# Side-chain replacements in a minibinder against a helix-turn-helix protein

The target was a helix-turn-helix protein from Alphaproteobacteria.

Target sequence: MLTAKQIRAARALLGWSQADLATVTKLSVPTIKRMEGPRGPDSSTAANVAAVQRALEDADVQFIAEGELSPDGGVGVRLRKEKPNAV

Starting binder sequence: SGPSPQAIADEVRLAFELAGLPSIARAEQVVDEAIARVDAENASDGEKREAKRQLRQLLAEQKRRILS

A model of the two together, with the target as the first chain:
Amino acid sequence: MLTAKQIRAARALLGWSQADLATVTKLSVPTIKRMEGPRGPDSSTAANVAAVQRALEDADVQFIAEGELSPDGGVGVRLRKEKPNAV
Amino acid sequence: SGPSPQAIADEVRLAFELAGLPSIARAEQVVDEAIARVDAENASDGEKREAKRQLRQLLAEQKRRILS
Repeated sequence: MLTAKQIRAARALLGWSQADLATVTKLSVPTIKRMEGPRGPDSSTAANVAAVQRALEDADVQFIAEGELSPDGGVGVRLRKEKPNAV
Repeated sequence: SGPSPQAIADEVRLAFELAGLPSIARAEQVVDEAIARVDAENASDGEKREAKRQLRQLLAEQKRRILS
């Protein structure tokens, strides 16, 4: 499940405001703010969450599920073509 | 019409936390773009200055983690 922290982190990596994300997803800014709020994406419809995730993935964000990189790993984000130690 | 200067700094903190150890060049790019966004916000000079101080501190901390 996509989390509020992942959405906020993804926008920071892209340099996007909440308004930019709202424009790309064709959602309202209040809808984006709710997804990033204390209840996270659970405060919104599955369709709206999917639209946000798709828009971020189309911009080359990769979401990392809990445990995907390691047994004890938490959730994460990265840009698809970014390597950890790249210069 | 973006988030406050403090919210911009908090977003970068989350990005560095969740993205692991991005390259120094990428970390610098993220912080530079965030500083530009802070300067563009309709906020007090004090709020902008504090957010930029935090952003530069985050960059320094990220560089230490990458180099250690």

Nothing here was measured: the structures and the binding outcomes are all predictions.

## The connecting loop and the helices on either side

Trial 1 made the binder replacement Ser23→Lys, at a loop residue with no lasting target contact. The change was predicted to be neutral for binding. Lysine found no steady partner either, and the starting design remained the parent sequence.

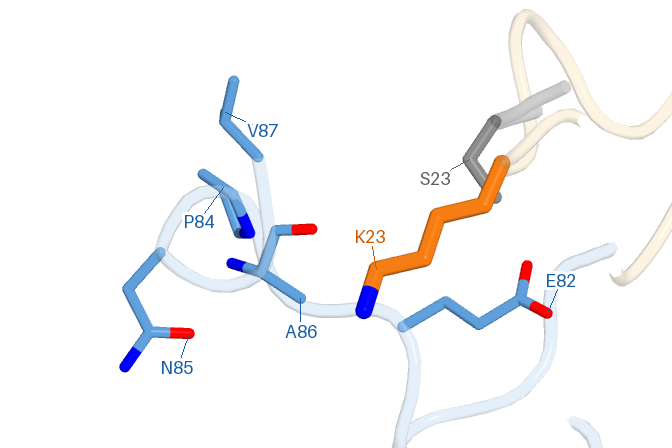
Ser23→Lys near target Glu82 and Pro84 to Val87, with the old side chain gray, the new one orange and target residues blue. Here and below, any dashes link polar atoms that lie close in one sampled model; a bond that most other predictions lack is treated as absent in the text.

Arg37→Tyr replaced a helix 2 arginine that sat near another positive charge, target Arg11. With tyrosine introduced, predicted affinity fell sharply. The complex could not be modelled reliably, leaving it unclear why removing an apparent repulsion cost so much.

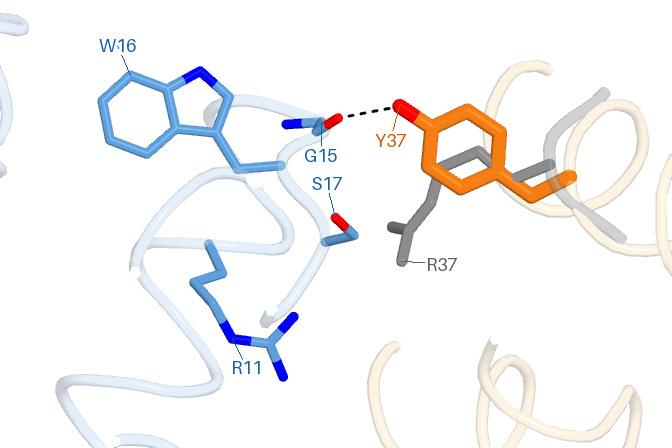
Arg37→Tyr beside target Arg11, Gly15, Trp16 and Ser17.

Ala15→Val enlarged a helix 1 residue nestled against target Ala9 and Leu13. Expected binding went down. No dependable binding geometry emerged, but a branched side chain may not have fitted where a methyl group did.

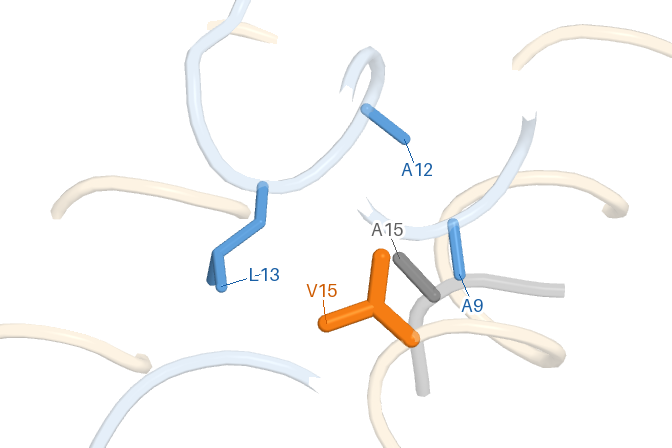
Ala15→Val with target Ala9, Ala12 and Leu13.

Val30→Met lengthened a helix 2 side chain resting on target Leu13. The change hurt predicted binding. The binder's placement became uncertain; perhaps compact valine suited this spot better than long, flexible methionine.

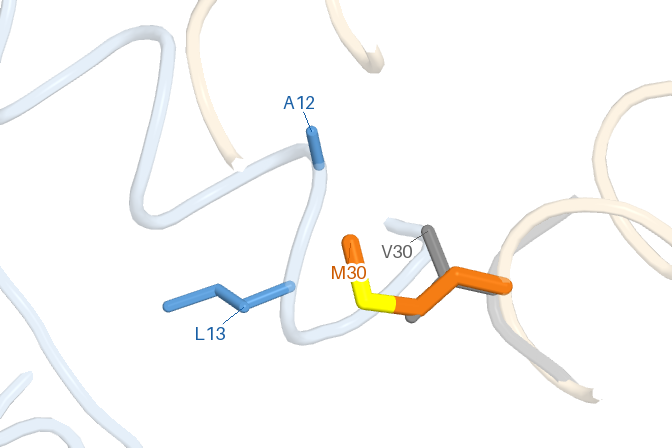
Val30→Met next to target Ala12 and Leu13.

Ala15→Phe put an aromatic ring where alanine met target Ala9 and Leu13. Computed affinity fell steeply. There was no trustworthy model of the complex, though a greater loss than with valine suggested a shortage of room.

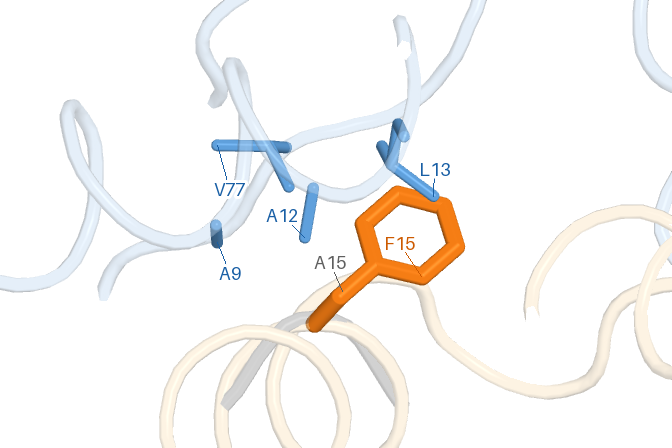
Ala15→Phe overlaid on the parent's pose, with target Ala9, Ala12, Leu13 and Val77.

Glu11→Val removed the helix 1 carboxylate that formed a salt bridge with target Arg11. Predicted binding went down a long way. The variant had no convincing bound arrangement, plausibly because valine could not supply that charge pairing.

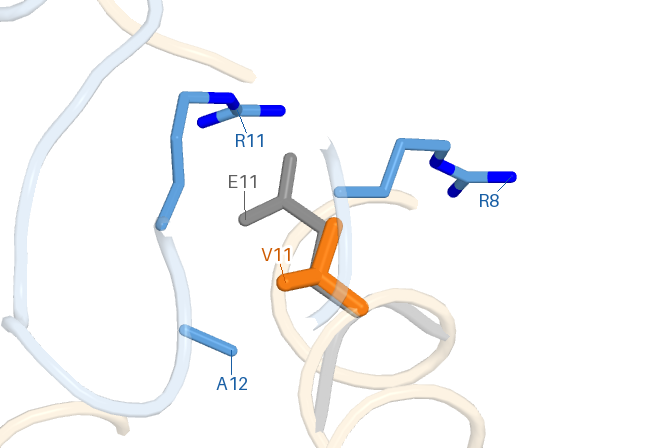
Glu11→Val overlaid on the parent's pose, with target Arg8, Arg11 and Ala12.

Ser23→Asp placed an acid at the loop position where serine had no steady partner. The change left modelled binding about the same. Aspartate also stayed free of the target, and although binder Leu21 now leaned on target Leu13, the parent sequence was kept.

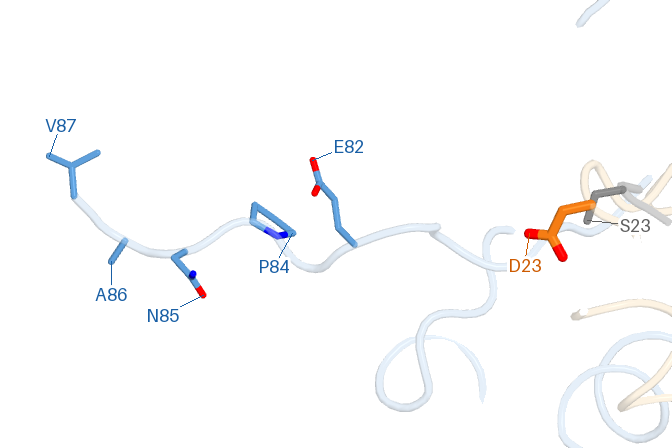
Ser23→Asp near target Glu82 and Pro84 to Val87.

Ala19→Leu added bulk to a helix 1 residue that only grazed target Val77. With leucine in place, predicted affinity dropped heavily. The binder could not be positioned with confidence, so crowding was a likely but unconfirmed cause.

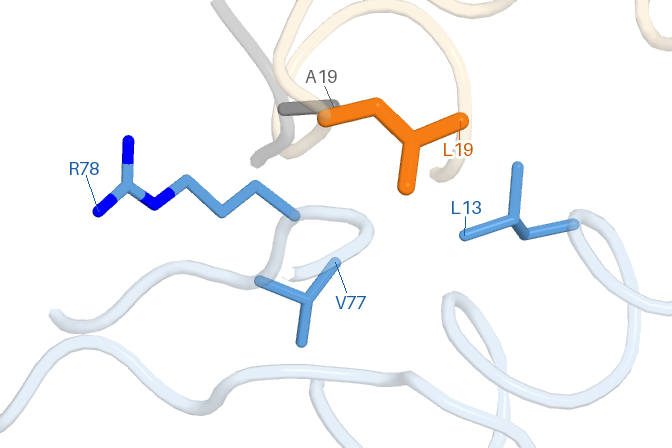
Ala19→Leu with target Leu13, Val77 and Arg78.

Leu21→Lys put a charge on a loop residue that had no persistent hold on the target. Expected binding stayed put. Lysine was equally unengaged, suggesting that the position contributed little, and the starting design was still the parent sequence.

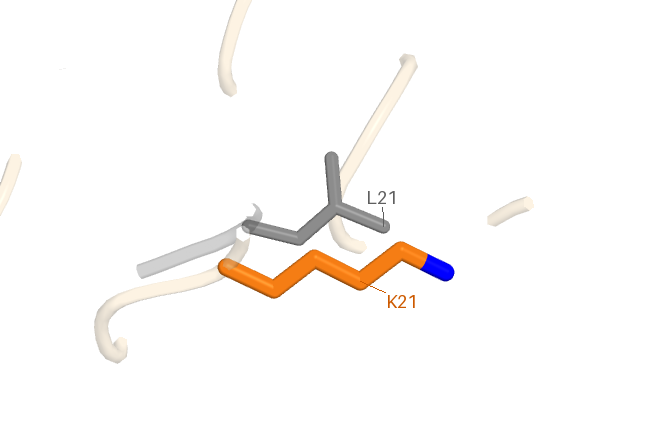
Leu21→Lys, with no target residue near enough to be drawn.

## The N-terminal loop and the near end of helix 2

Trial 10, Pro3→Glu, altered a residue near the binder's N-terminus that made no regular target contact. The change helped predicted binding greatly. Glu3 formed a salt bridge with target Arg11, lay against Ser17 and Gln18, and hydrogen-bonded to the Gln18 backbone. Elsewhere, the backbone of binder Ser23 gained a hydrogen bond to target Glu82. The acid probably turned an idle loop into an extra anchor, and this variant became the parent sequence.

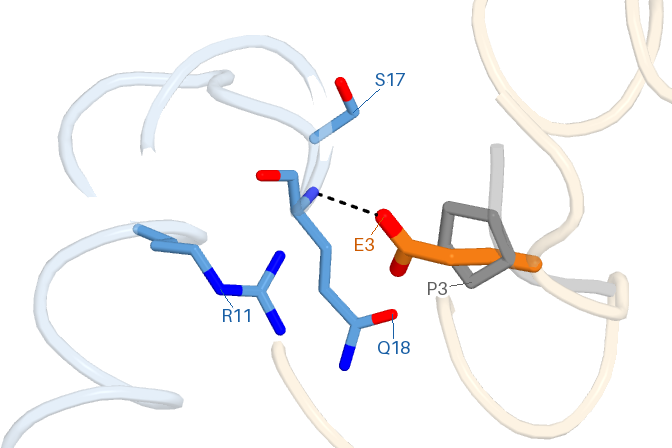
Pro3→Glu with target Arg11, Ser17 and Gln18.

Arg26→Leu replaced a helix 2 arginine that, in this parent, lay against target Leu79 and Glu82. Computed affinity rose. Leu26 kept the Leu79 contact, while binder Ala19 eased away from target Leu13. A nonpolar side chain may have been a better neighbor for Leu79, though the contacts alone did not explain the gain. Leu26 was carried forward with Glu3.

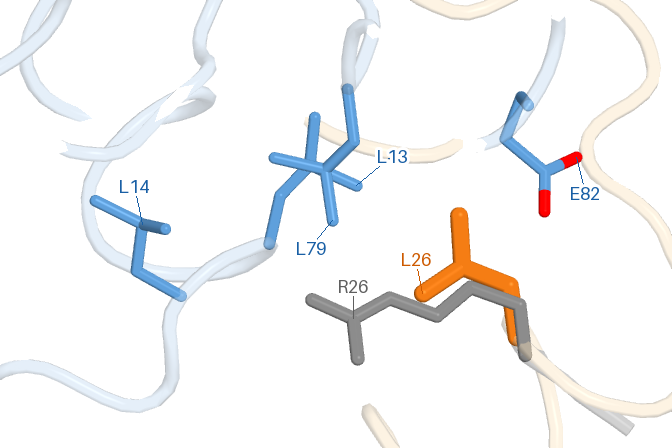
Arg26→Leu among target Leu13, Leu14, Leu79 and Glu82.

## The binding face of helix 1

Ala15→Ile returned to the binder alanine seated on target Ala9 and Leu13. Predicted binding went down severely. As with valine and phenylalanine, no reliable complex resulted, consistent with a space too tight for larger hydrophobic groups.

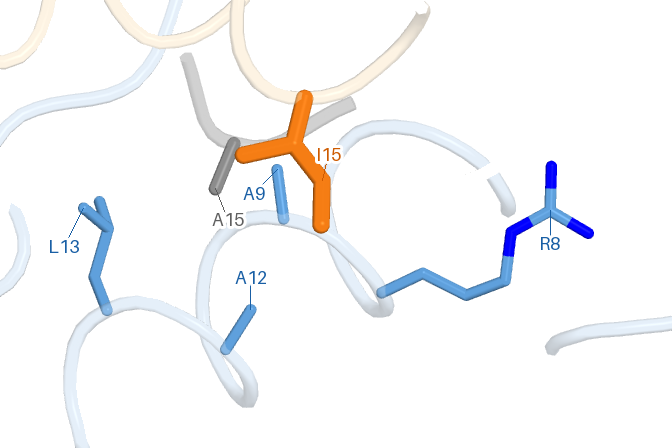
Ala15→Ile with target Arg8, Ala9, Ala12 and Leu13.

Glu11→Lys reversed the charge of a residue that touched target Arg8, paired with Arg11 and lay close to the similarly charged Glu36. The change badly hurt modelled binding. The bound geometry was uncertain, but repulsion from the arginines presumably outweighed any attraction to Glu36.

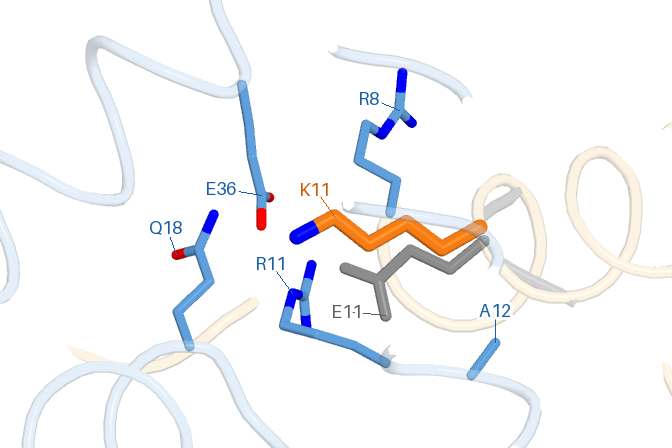
Glu11→Lys overlaid on the parent's pose, with target Arg8, Arg11, Ala12, Gln18 and Glu36.

Ala19→Ser added a hydroxyl to the alanine that brushed target Val77. Predicted affinity held steady, and the parent sequence kept alanine. Serine made only glancing contact with target Leu13 and Val77. Set beside the leucine result, this suggested that size mattered more than polarity here.

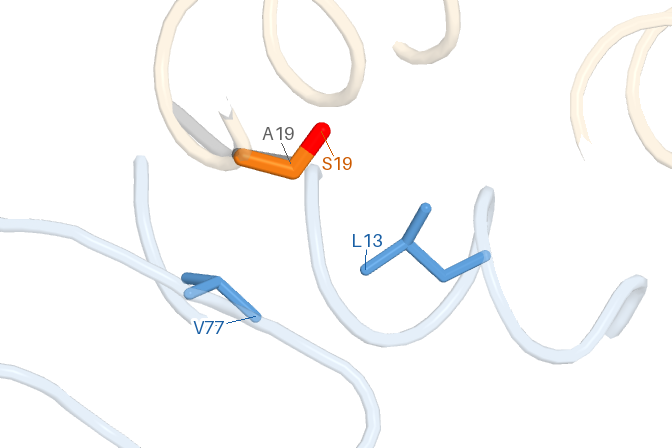
Ala19→Ser beside target Leu13 and Val77.

Glu11→Met exchanged the acid paired with target Arg11 for an uncharged side chain of similar reach. Expected binding went down sharply. Methionine settled against target Arg8, Arg11 and Ala12, but the salt bridge was gone, as was the hydrogen bond from binder Glu3 to the target's Gln18 backbone. Filling the space apparently could not substitute for charge.

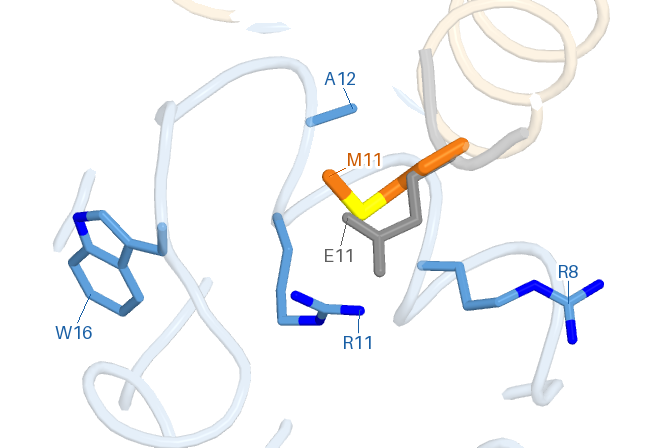
Glu11→Met with target Arg8, Arg11, Ala12 and Trp16.

Leu14→Tyr introduced a ring where leucine lay across target Lys5 and Arg8. The change was computed to be neutral and was not kept. Tyr14 retained those contacts and reached target Ala9, which binder Leu18 gave up. Backbone hydrogen bonds appeared from binder Gly2 to target Lys33 and from binder Ala7 to target Arg8, and binder Glu11 formed a salt bridge with that arginine too. The position seemed to have room to spare, but the added contacts brought no clear benefit.

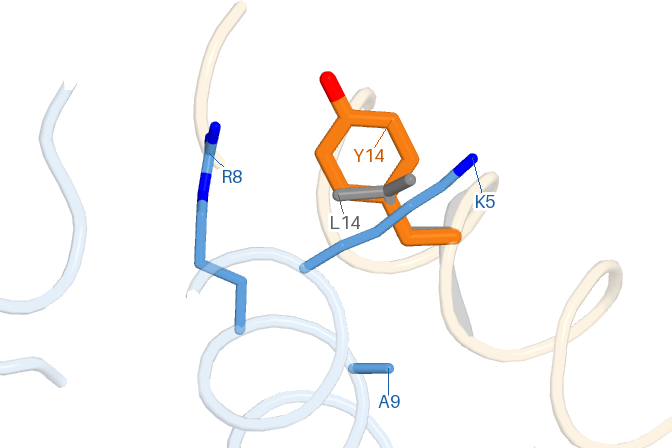
Leu14→Tyr against target Lys5, Arg8 and Ala9.

## Around target Arg11

Glu3→His replaced the loop acid that paired with target Arg11 and hydrogen-bonded to the Gln18 backbone. With histidine introduced, predicted affinity fell. His3 still touched Gln18 but lost the backbone bond, and it offered Arg11 a hydrogen bond in place of a salt bridge. A mostly neutral ring was probably a weaker partner for arginine than a carboxylate.

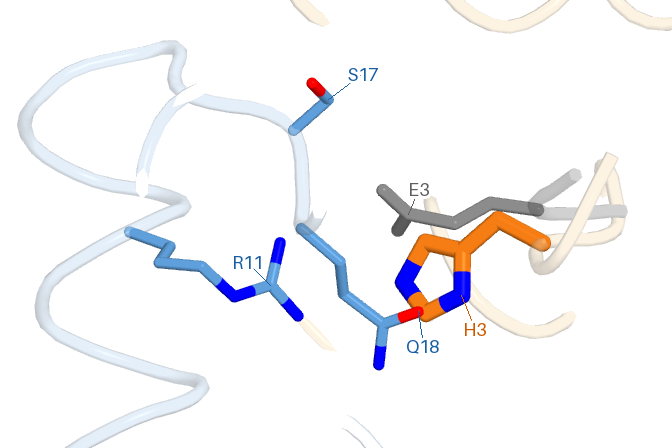
Glu3→His with target Arg11, Ser17 and Gln18.

Arg37→Tyr came up again, now in the parent carrying Glu3 and Leu26, where the arginine still sat near target Arg11. Modelled binding went down by a wide margin. This time tyrosine could be placed: it rested on target Gly15 and Ser17 and hydrogen-bonded to Asp20 and the Gly15 backbone, while binder Ala19 regained target Leu13. These contacts did not account for the loss.

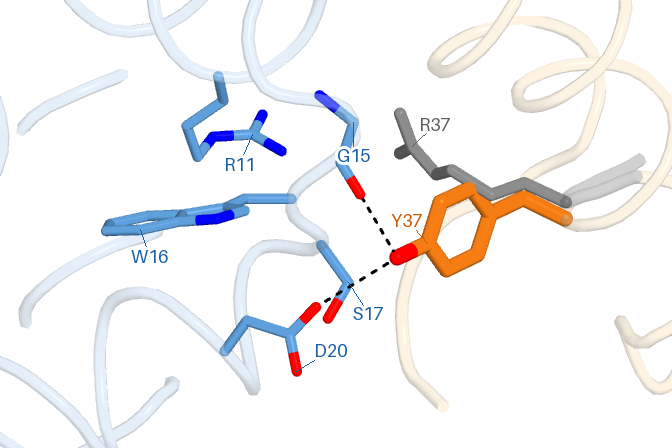
Arg37→Tyr with target Arg11, Gly15, Trp16, Ser17 and Asp20.

Glu11→Asp shortened the helix 1 acid that leaned on target Arg8 and paired with Arg11. The change helped predicted binding and was kept. Asp11 formed salt bridges with both arginines, although target Glu36 remained close. Binder Glu3 and Arg37 also picked up contact with target Ser17, and binder Ala19 with target Leu13. The shorter side chain likely held the negative charge in a better position between the arginines.

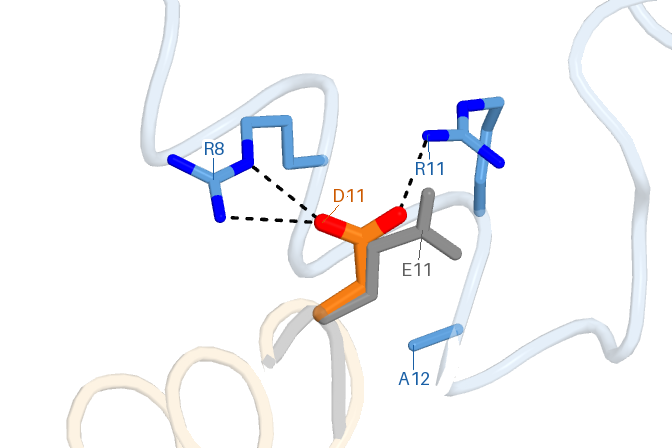
Glu11→Asp with target Arg8, Arg11 and Ala12.

## The whole interface

The best design of the series combined Pro3→Glu, Glu11→Asp and Arg26→Leu, and was predicted to bind far better than the start, with a confidently modelled interface.

Its sequence: SGESPQAIADDVRLAFELAGLPSIALAEQVVDEAIARVDAENASDGEKREAKRQLRQLLAEQKRRILS

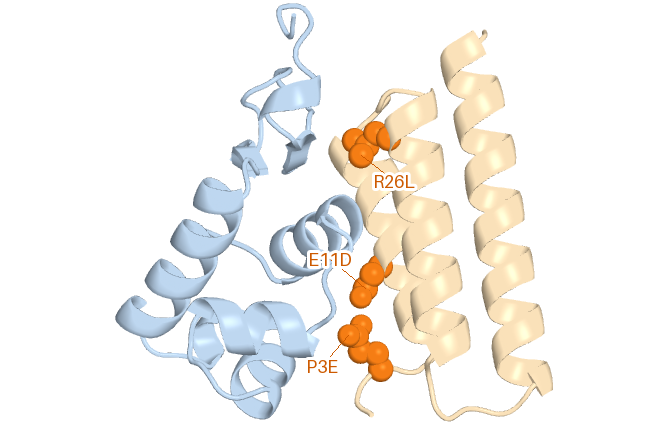
The whole complex, with the target pale blue, the binder pale orange and the side chains that differ from the start as orange spheres.

The predictions favored acids facing the target's arginines: glutamate at binder position 3, reaching Arg11 and the Gln18 backbone, and aspartate ahead of glutamate at position 11, pairing with Arg8 and Arg11. Histidine at 3 was a step down, and valine, methionine or lysine at 11 a much larger one.

Around target Ala9 and Leu13, they favored compact binder residues: alanine at 15, alanine or serine at 19, and valine at 30. Every larger hydrophobic side chain tried at these positions lowered expected binding. Leucine was preferred to arginine at 26, beside target Leu79. Binder Leu18 lay against target Lys5, Gln6, Ala9 and Gly76 and shared a backbone hydrogen bond with Val77, but it was never varied, so its preferences remained unknown.

Binder position 14 accepted leucine or tyrosine, and loop positions 21 and 23 were indifferent to the charges tried. At 37, the predictions strongly favored arginine over tyrosine in both backgrounds, despite the positive charge nearby on the target.